# Mutating a helical minibinder against a thioredoxin

A proline within a Cys-Pro-Leu-Cys motif was the landmark of this site on the target, a thioredoxin from Thomasclavelia. The structures and binding effects described here were all model predictions, and experiments might show something different.

Target sequence: MKKILVLLSLMLIIVGCQSKNSNKDINSNNKNELIEIDKKGDLEKITDGYIYFSSKECPLCLEVAPLVKEEVKVKEIDYNIYHFDISEMLEKDIYTSEELLKLCNTYYIQALPTILKLKNGNEVSRFPSDHSKELDELSKELKDFFEEK

Starting binder sequence: NKIEEASKKSLKRQIEAIEEFIKIVENEETKKELEELKEEAKEKKKKAKTAKERRVAYSEIAKKYFKIIKKHGSESGEDILIFYNLFPQ

Folding the sequences together gives this model.
């Protein structure tokens, strides 16, 4: 029996593309937020941008989440940042645990949190390189990760 | 707090995942390596007093676990650890 209450909701659509897209919806730098994945199949459609895998039950995820939110808030990041909350997917019955395990195997997610950077459907880098790093080292790595071309 | 609770649960779940995989492994060398890793994980769990220490312990054991699984080519071992880590029992 599941005891985790579903809280949610939250997210605003964030346009992560840079202001070099001058004629599009220009995002406010003060309002950049993660794009929550909330429909089955939407994860697999992402070919470009970042995918942030996390869970509410993951202790490192709890420590890293405010770091990610701060970076998104203060930076103009060239790509959209999609958030895939594994515990949310289960709580809302969007995916079964078997389907989530298959997705984690597909993206080679063996630990949380993990952020992938995709270009043209291919992973070009991931954060963190080592989940055992100190939080200040992870914070520095995260800043560099979002600044990579 | 939530981080303290999550870190204790993570170490417990990690040990449980290793135990579950030991039950289904047929290769005796792999089983022996996993038994040794399980005992190391239990010792690290006893010694870790803070959430930070538990996170480090978890990561160290997980690295060794995946090395054992990769060396012996077991997909079931990856699934068991991922399942126990991702989906609370």
């Amino acid at each position: 029996m599941k005891k985790i209450l579903v809280l949610l909701s939250l997210m605003l659509i964030i346009v992560g593309c840079q202001s070099k897209n001058s004629n599009k919806d220009i995002n406010s730098n003060n309002k950049n937020e993660l794009i929550e994945i909330d429909k089955k199949g939407d994860l697999e459609k992402i070919t470009d941008g970042y995918i942030y895998f996390s869970s509410k039950e993951c202790p490192l995820c709890l420590e890293v989440a405010p770091l990610v939110k701060e970076e998104v808030k203060v930076k103009e990041i060239d790509y959209n940042i999609y958030h895939f909350d594994i515990s949310e997917m289960l709580e809302k019955d969007i995916y079964t645990s078997e389907e989530l395990l298959k997705l984690c195997n597909t993206y080679y997610i063996q630990a949380l949190p993990t952020i992938l950077k995709l270009k043209n459907g291919n992973e070009v880098s991931r954060f963190p390189s080592d989940h055992s790093k100190e939080l200040d080292e992870l914070s520095k790595e995260l800043k560099d990760f979002f600044e990579e071309k | 707090n939530k981080i303290e609770e999550a870190s204790k649960k993570s170490l417990k779940r990690q040990i449980e995942a290793i135990e579950e995989f030991i039950k289904i492994v047929e290769n005796e060398e792999t089983k022996k390596e996993l038994e040794e890793l399980k005992e190391e994980a239990k010792e690290k769990k006893k010694k870790a007093k803070t959430a930070k220490e538990r996170r480090v312990a978890y990561s160290e054991i997980a690295k060794k676990y995946f090395k054992i699984i990769k060396k012996h080519g077991s997909e079931s071992g990856e699934d068991i650890l991922i399942f126990y880590n991702l989906f609370p029992q």

The 89-residue binder laid helix 1 across that proline, target Pro59. Helix 3 reached the target loop spanning Asp130 to Glu134, while helix 4 and the tail met a largely hydrophobic surface around target Leu101 and Leu112. Each design was made from, and compared with, the best so far, called the incumbent.

## K2E

Binder Lys2, in helix 1, grazed target Leu62. Reversing its charge with glutamate was predicted to be neutral. Glu2 rested against Leu62, and binder Arg13 gained a salt bridge to target Glu57, but the added contacts brought no evident advantage.

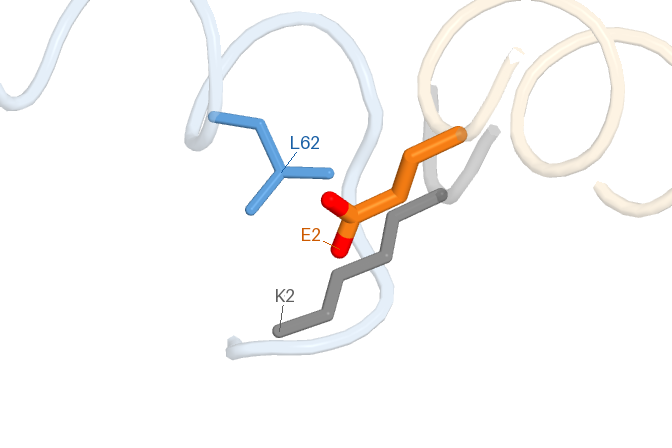
K2E beside target Leu62, with the old side chain gray, the new one orange and target residues blue. Here and below, any dashes link polar atoms that lie close in one sampled model; the description keeps to bonds found in a majority of the models.

## F66L

In helix 3, leucine replaced binder Phe66, which lay against target Gln110. Predicted affinity stayed about the same. Leu66 only brushed Gln110, suggesting that the ring's fuller contact contributed little.

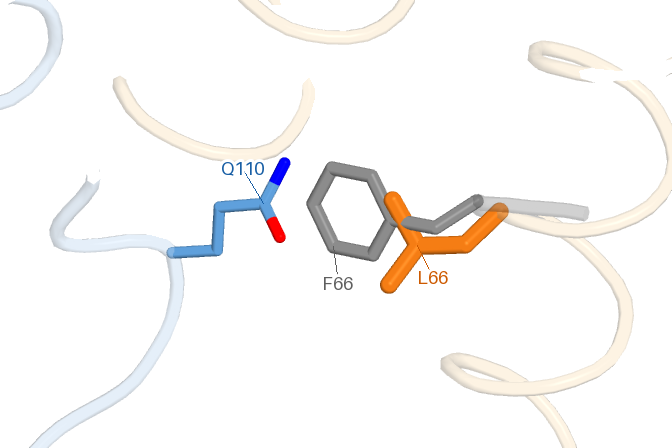
F66L beside target Gln110.

## L86K

Binder Leu86, in helix 4, nestled against target Cys104 and Leu112 before its mutation to lysine. The modelled interface deteriorated. No reliable binding arrangement emerged, possibly because a charged amine is costly to bury among nonpolar groups.

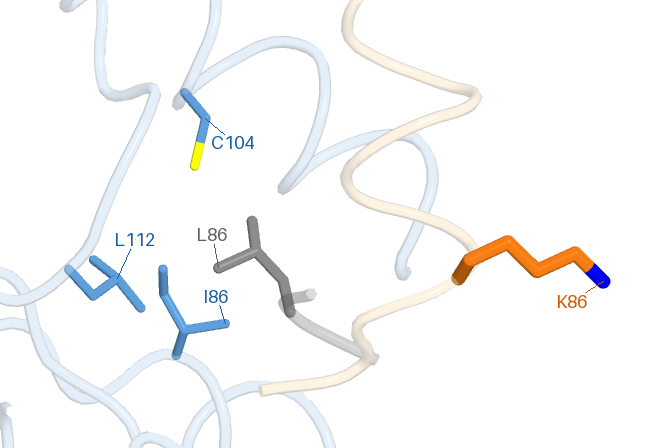
L86K laid onto the earlier design's pose, with target Ile86, Cys104 and Leu112.

## P88Y

In the binder's tail, Pro88 touched target Glu57. Tyrosine here was predicted to be harmless, though no improvement. The binder shifted, Tyr88 found no lasting partner, and binder Arg13 formed a salt bridge with Glu57. The starting design remained the incumbent.

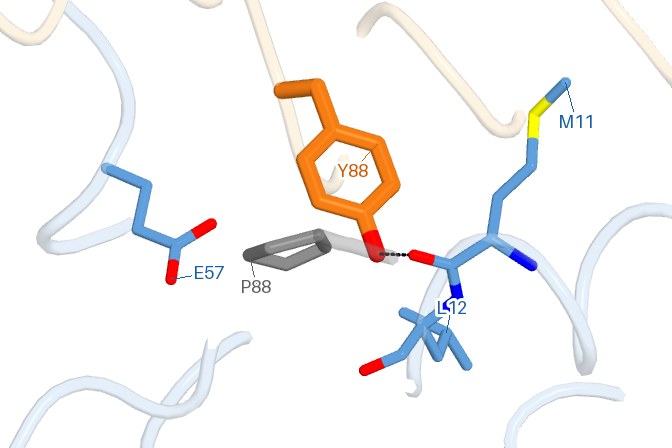
P88Y with the old binder laid onto the new pose, showing target Met11, Leu12 and Glu57.

## F87I

Binder Phe87, also in the tail, contacted target Ile86, Leu90 and Leu100. Its mutation to isoleucine was predicted to be beneficial and was carried forward. The binder shifted, with Ile87 meeting target Ser97, Leu100 and Leu101. A smaller, branched hydrophobic group may have settled more easily against this target helix.

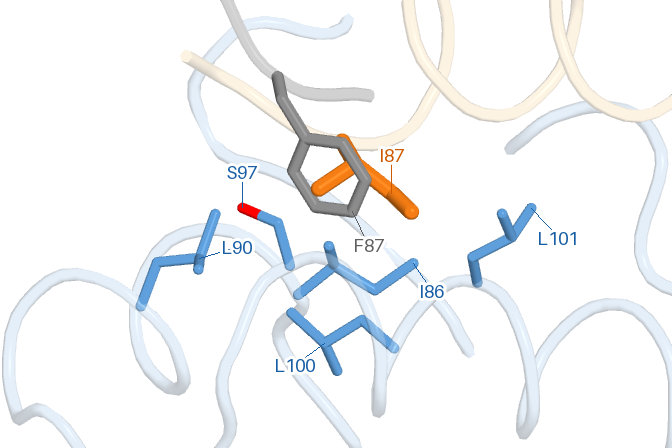
F87I among target Ile86, Leu90, Ser97, Leu100 and Leu101.

## F83K

Lysine replaced binder Phe83, a helix 4 residue that skimmed target Ser97 and Leu101. Predicted affinity decreased sharply, and the binder could not be placed with confidence. Even a lightly engaged position can be sensitive, perhaps here because the charge would have lain beside nonpolar Leu101.

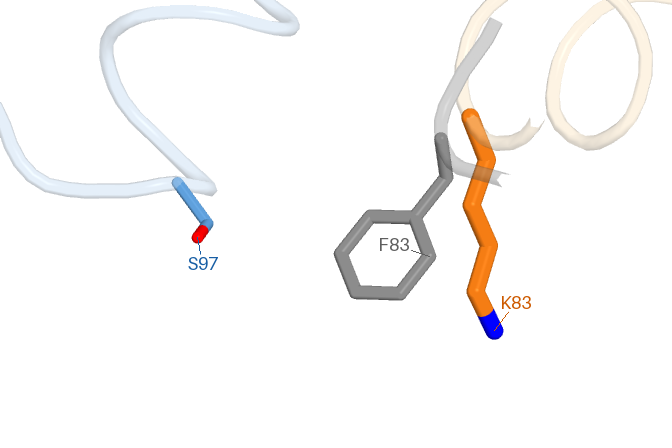
F83K laid onto the earlier design's pose, near target Ser97.

## L86S

In the incumbent, binder Leu86 now sat along the target loop of Ile109, Gln110, Ala111 and Leu112. Shortening it to serine was predicted to diminish binding. The binder's placement became uncertain, probably because a small hydroxyl side chain could not replace leucine's nonpolar bulk.

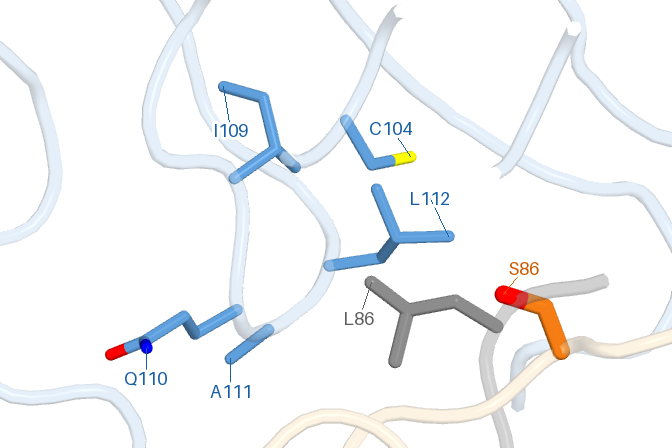
L86S laid onto the earlier design's pose, with target Cys104 and Ile109 through Leu112.

## L86K on the F87I background

Binder Leu86, against that same loop, was again mutated to lysine. The change was predicted to be strongly deleterious, and no dependable pose emerged. Lysine had the length that serine lacked, so hydrophobic character seemed to be what the position required.

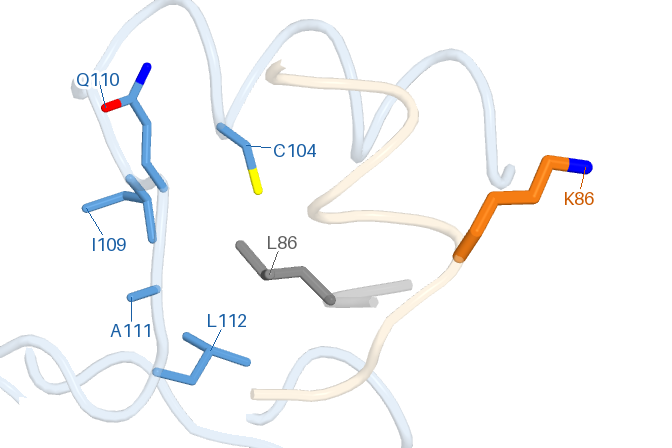
L86K overlaid on the earlier design's pose, with target Cys104 and Ile109 through Leu112.

## T30A and F83L

This design put alanine at binder Thr30, a helix 2 residue without stable target contact, and leucine at binder Phe83, which lightly touched target Ser97 and Leu101. The modelled interface improved, and both mutations were kept. In a shifted pose, binder Leu83 and Asp79 pressed against Leu101, while Ala30 stayed unengaged. Better packing by Leu83 was a plausible cause, but neither mutation was tested alone.

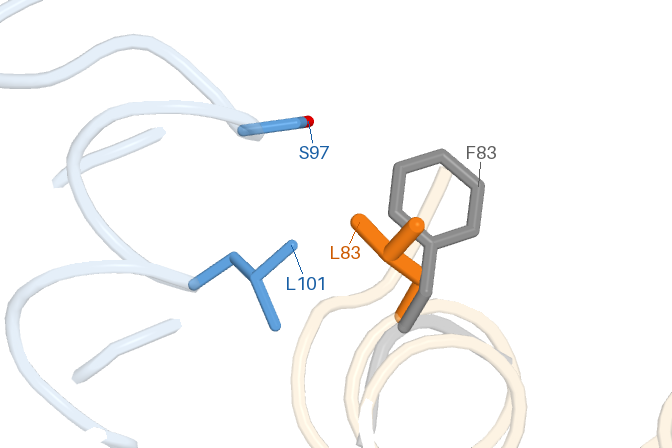
F83L beside target Ser97 and Leu101.

## S7M and E78H

Binder Ser7, lying on target Pro59 from helix 1, became methionine, and binder Glu78, just reaching target Gln110 from helix 4, became histidine. Together they were predicted to be very harmful. Yet Met7 still met Pro59, His78 leaned on Gln110 and hydrogen-bonded to target Asn105, and binder Ile3 gained contact with target Glu63. These contacts neither explained the loss nor identified the mutation responsible.

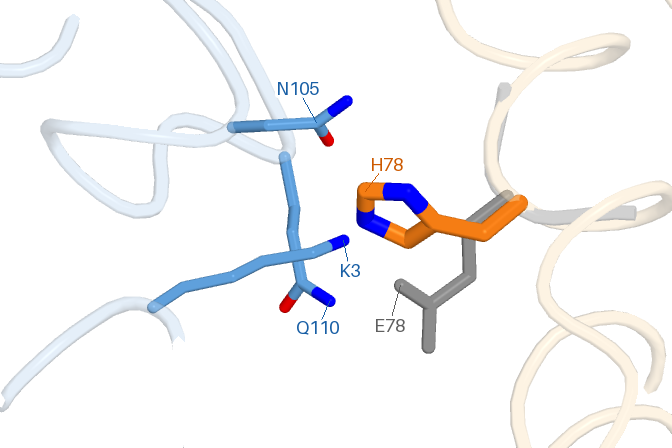
E78H with target Lys3, Asn105 and Gln110.

## L83N

Asparagine replaced binder Leu83, which rested on target Leu101. The modelled interface deteriorated severely, leaving no well-defined pose. Asparagine is close to leucine in size, so this result, like F83K, pointed to a need for a nonpolar side chain.

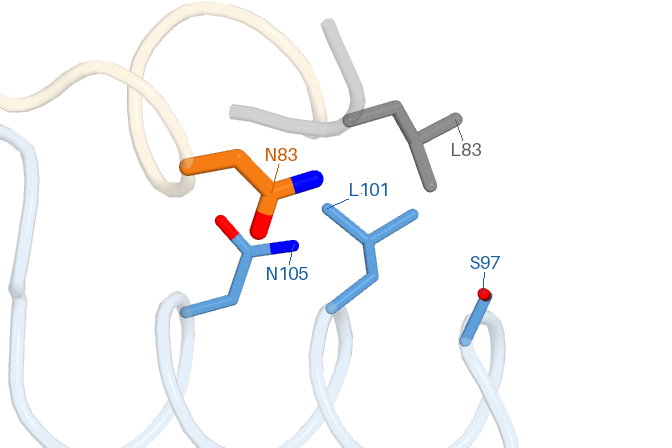
L83N laid onto the earlier design's pose, with target Ser97, Leu101 and Asn105.

## S10Q

Binder Ser10, in helix 1, touched target Pro59. Lengthening it to glutamine was predicted to boost binding greatly, and this design became the incumbent. Gln10 kept the same partner. It may have covered the proline ring more fully, although the contacts alone did not explain so large a gain.

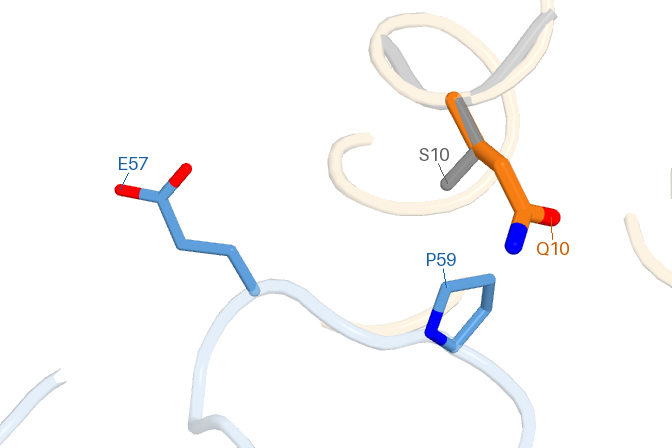
S10Q near target Glu57 and Pro59.

## R55Y

From helix 3, binder Arg55 lay against target Leu60 and hydrogen-bonded to the backbone of target His131 and Lys133. With tyrosine in its place, predicted affinity decreased steeply. Tyr55 contacted target Pro59, Leu60 and Glu63 but lost the backbone bonds. Ring packing apparently could not substitute for arginine's long reach and hydrogen-bond donors.

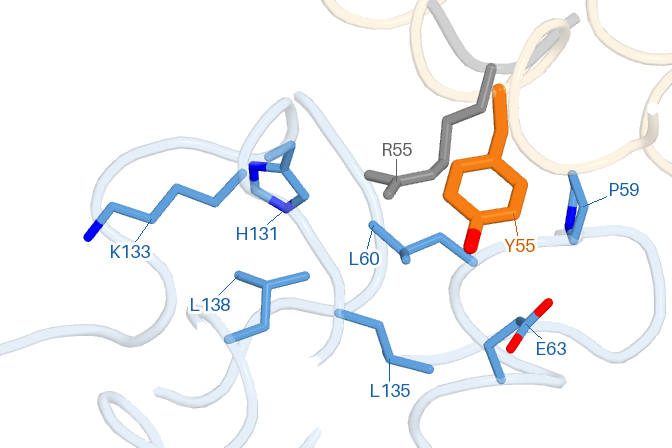
R55Y with target Pro59, Leu60, Glu63, His131 and Lys133.

## Q10Y

Binder Gln10, seated on target Pro59, was exchanged for tyrosine. The mutation was predicted to be deleterious. Tyr10 touched target Cys58 as well as Pro59, but a rigid ring may have fitted the motif less comfortably than flexible glutamine. Binder Tyr58 also gained contact with Pro59.

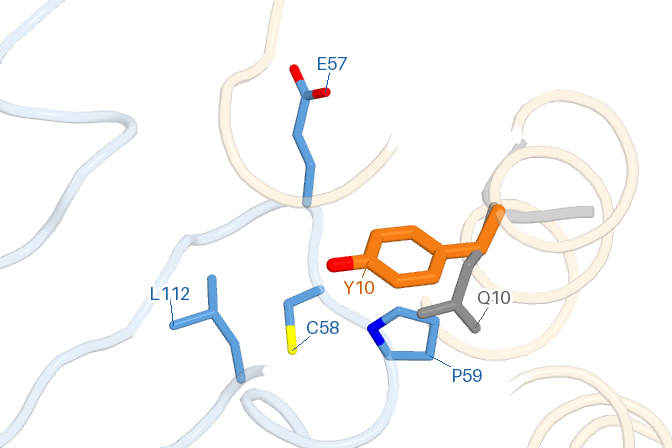
Q10Y with target Glu57, Cys58, Pro59 and Leu112.

## Q89Y

The binder's terminal Gln89 made glancing contact with target Ser97. Tyrosine there was predicted to be neutral and was not kept. It formed no persistent contact, as might be expected at a mobile chain end.

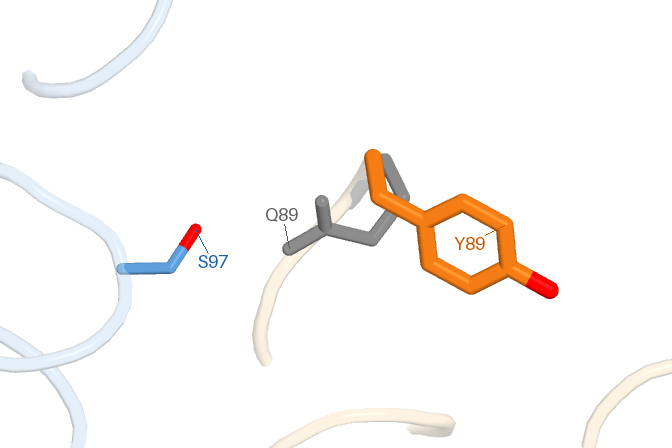
Q89Y near target Ser97.

## S76E

Glutamate replaced binder Ser76, a helix 4 residue with no consistent target partner. Predicted affinity was essentially unchanged, and the incumbent stood. Glu76 found no partner either, which probably explained why the charge mattered little.

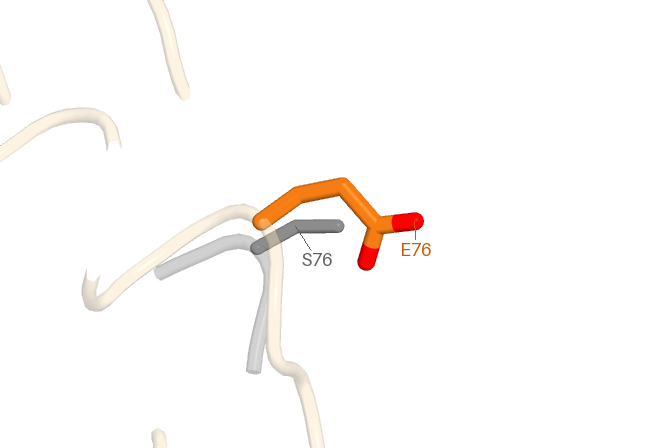
S76E, with no target residue close enough to be drawn.

## Q10W

This design placed tryptophan at binder Gln10, over target Pro59. It was predicted to diminish binding substantially. Trp10 spread across target Glu57, Cys58 and Pro59. As with tyrosine, the wider contact may have reflected crowding, now by a larger ring system.

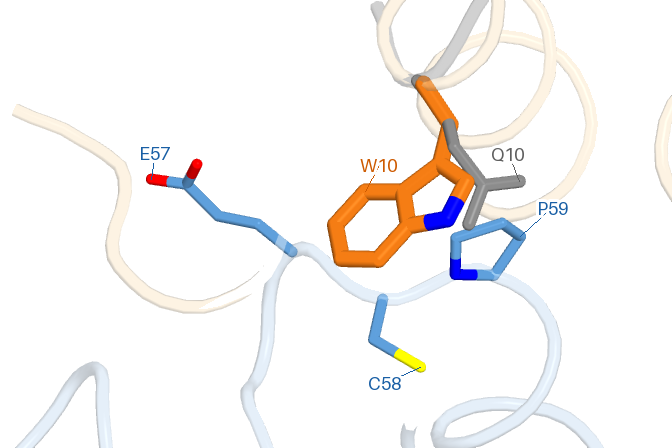
Q10W with target Glu57, Cys58 and Pro59.

## K9R and Q10M

In helix 1, binder Lys9, salt-bridged to target Glu57, became arginine, while Gln10, on target Pro59, became methionine. The pair was predicted to be harmful. Both interactions survived, but in the tail binder Pro88 lost target Ser87 and Leu90 as binder Ile87 gained target Ile86. Losing glutamine's polar amide may have mattered, though the two mutations' effects could not be separated.

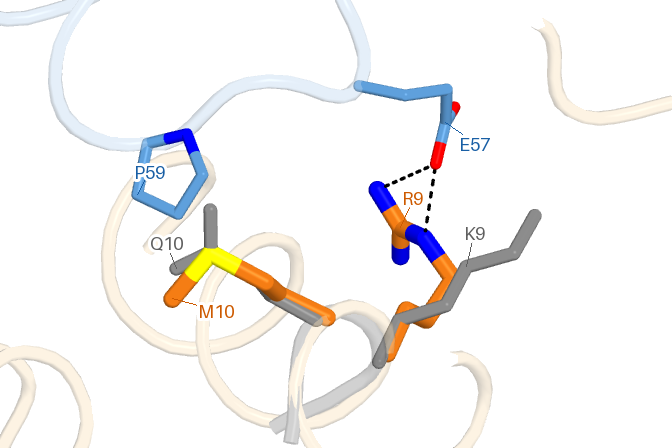
Q10M and K9R with target Glu57 and Pro59.

## L81F

Binder Leu81, in helix 4, had no regular contact with the target and was mutated to phenylalanine. Predicted affinity increased, and the mutation was retained. Phe81 only brushed target Gln110, too little contact to explain the gain.

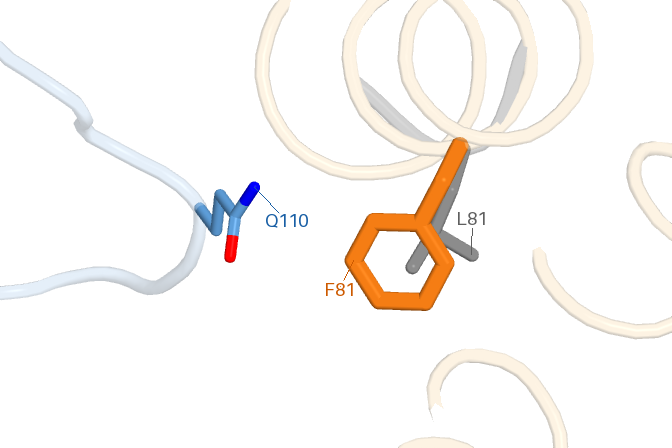
L81F near target Gln110.

## What this target wanted from a binder

The best design carried S10Q, T30A, L81F, F83L and F87I. Its interface was confidently modelled, and it was predicted to bind far better than the start.

Final binder sequence: NKIEEASKKQLKRQIEAIEEFIKIVENEEAKKELEELKEEAKEKKKKAKTAKERRVAYSEIAKKYFKIIKKHGSESGEDIFILYNLIPQ

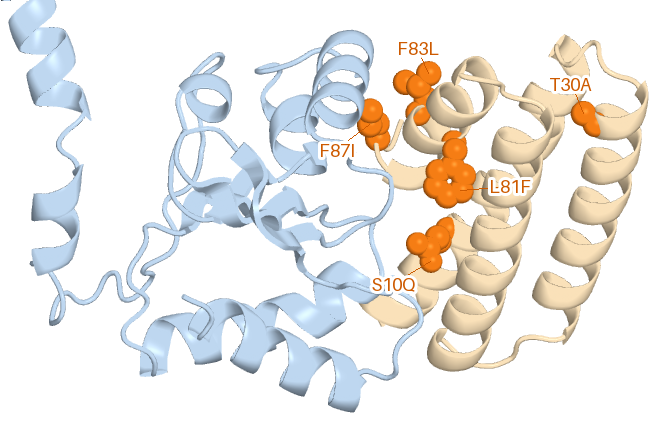
The final complex, with the target pale blue, the binder pale orange and side chains that differ from the start as orange spheres.

The predictions favored a hydrophobic cluster in the binder's helix 4 and tail: Leu83 against target Leu101, Leu86 along the target loop from Ile109 to Leu112, and isoleucine over phenylalanine at position 87, near target Leu100. Binder Asp79 and Ile82 also met Leu101, although neither was varied.

Over target Pro59, the predictions preferred glutamine at binder position 10, a flexible polar residue larger than serine and slimmer than an aromatic. At position 55 they favored arginine, which bonded to the backbone of target His131 and Lys133.

The predictions argued against lysine or small polar residues at binder positions 83 and 86, bulky rings at 10 and 55, and the pairs S7M with E78H and K9R with Q10M. The mutations tried at positions 2, 66, 76, 88 and 89 made little difference, and extra contacts alone were a poor guide to predicted affinity.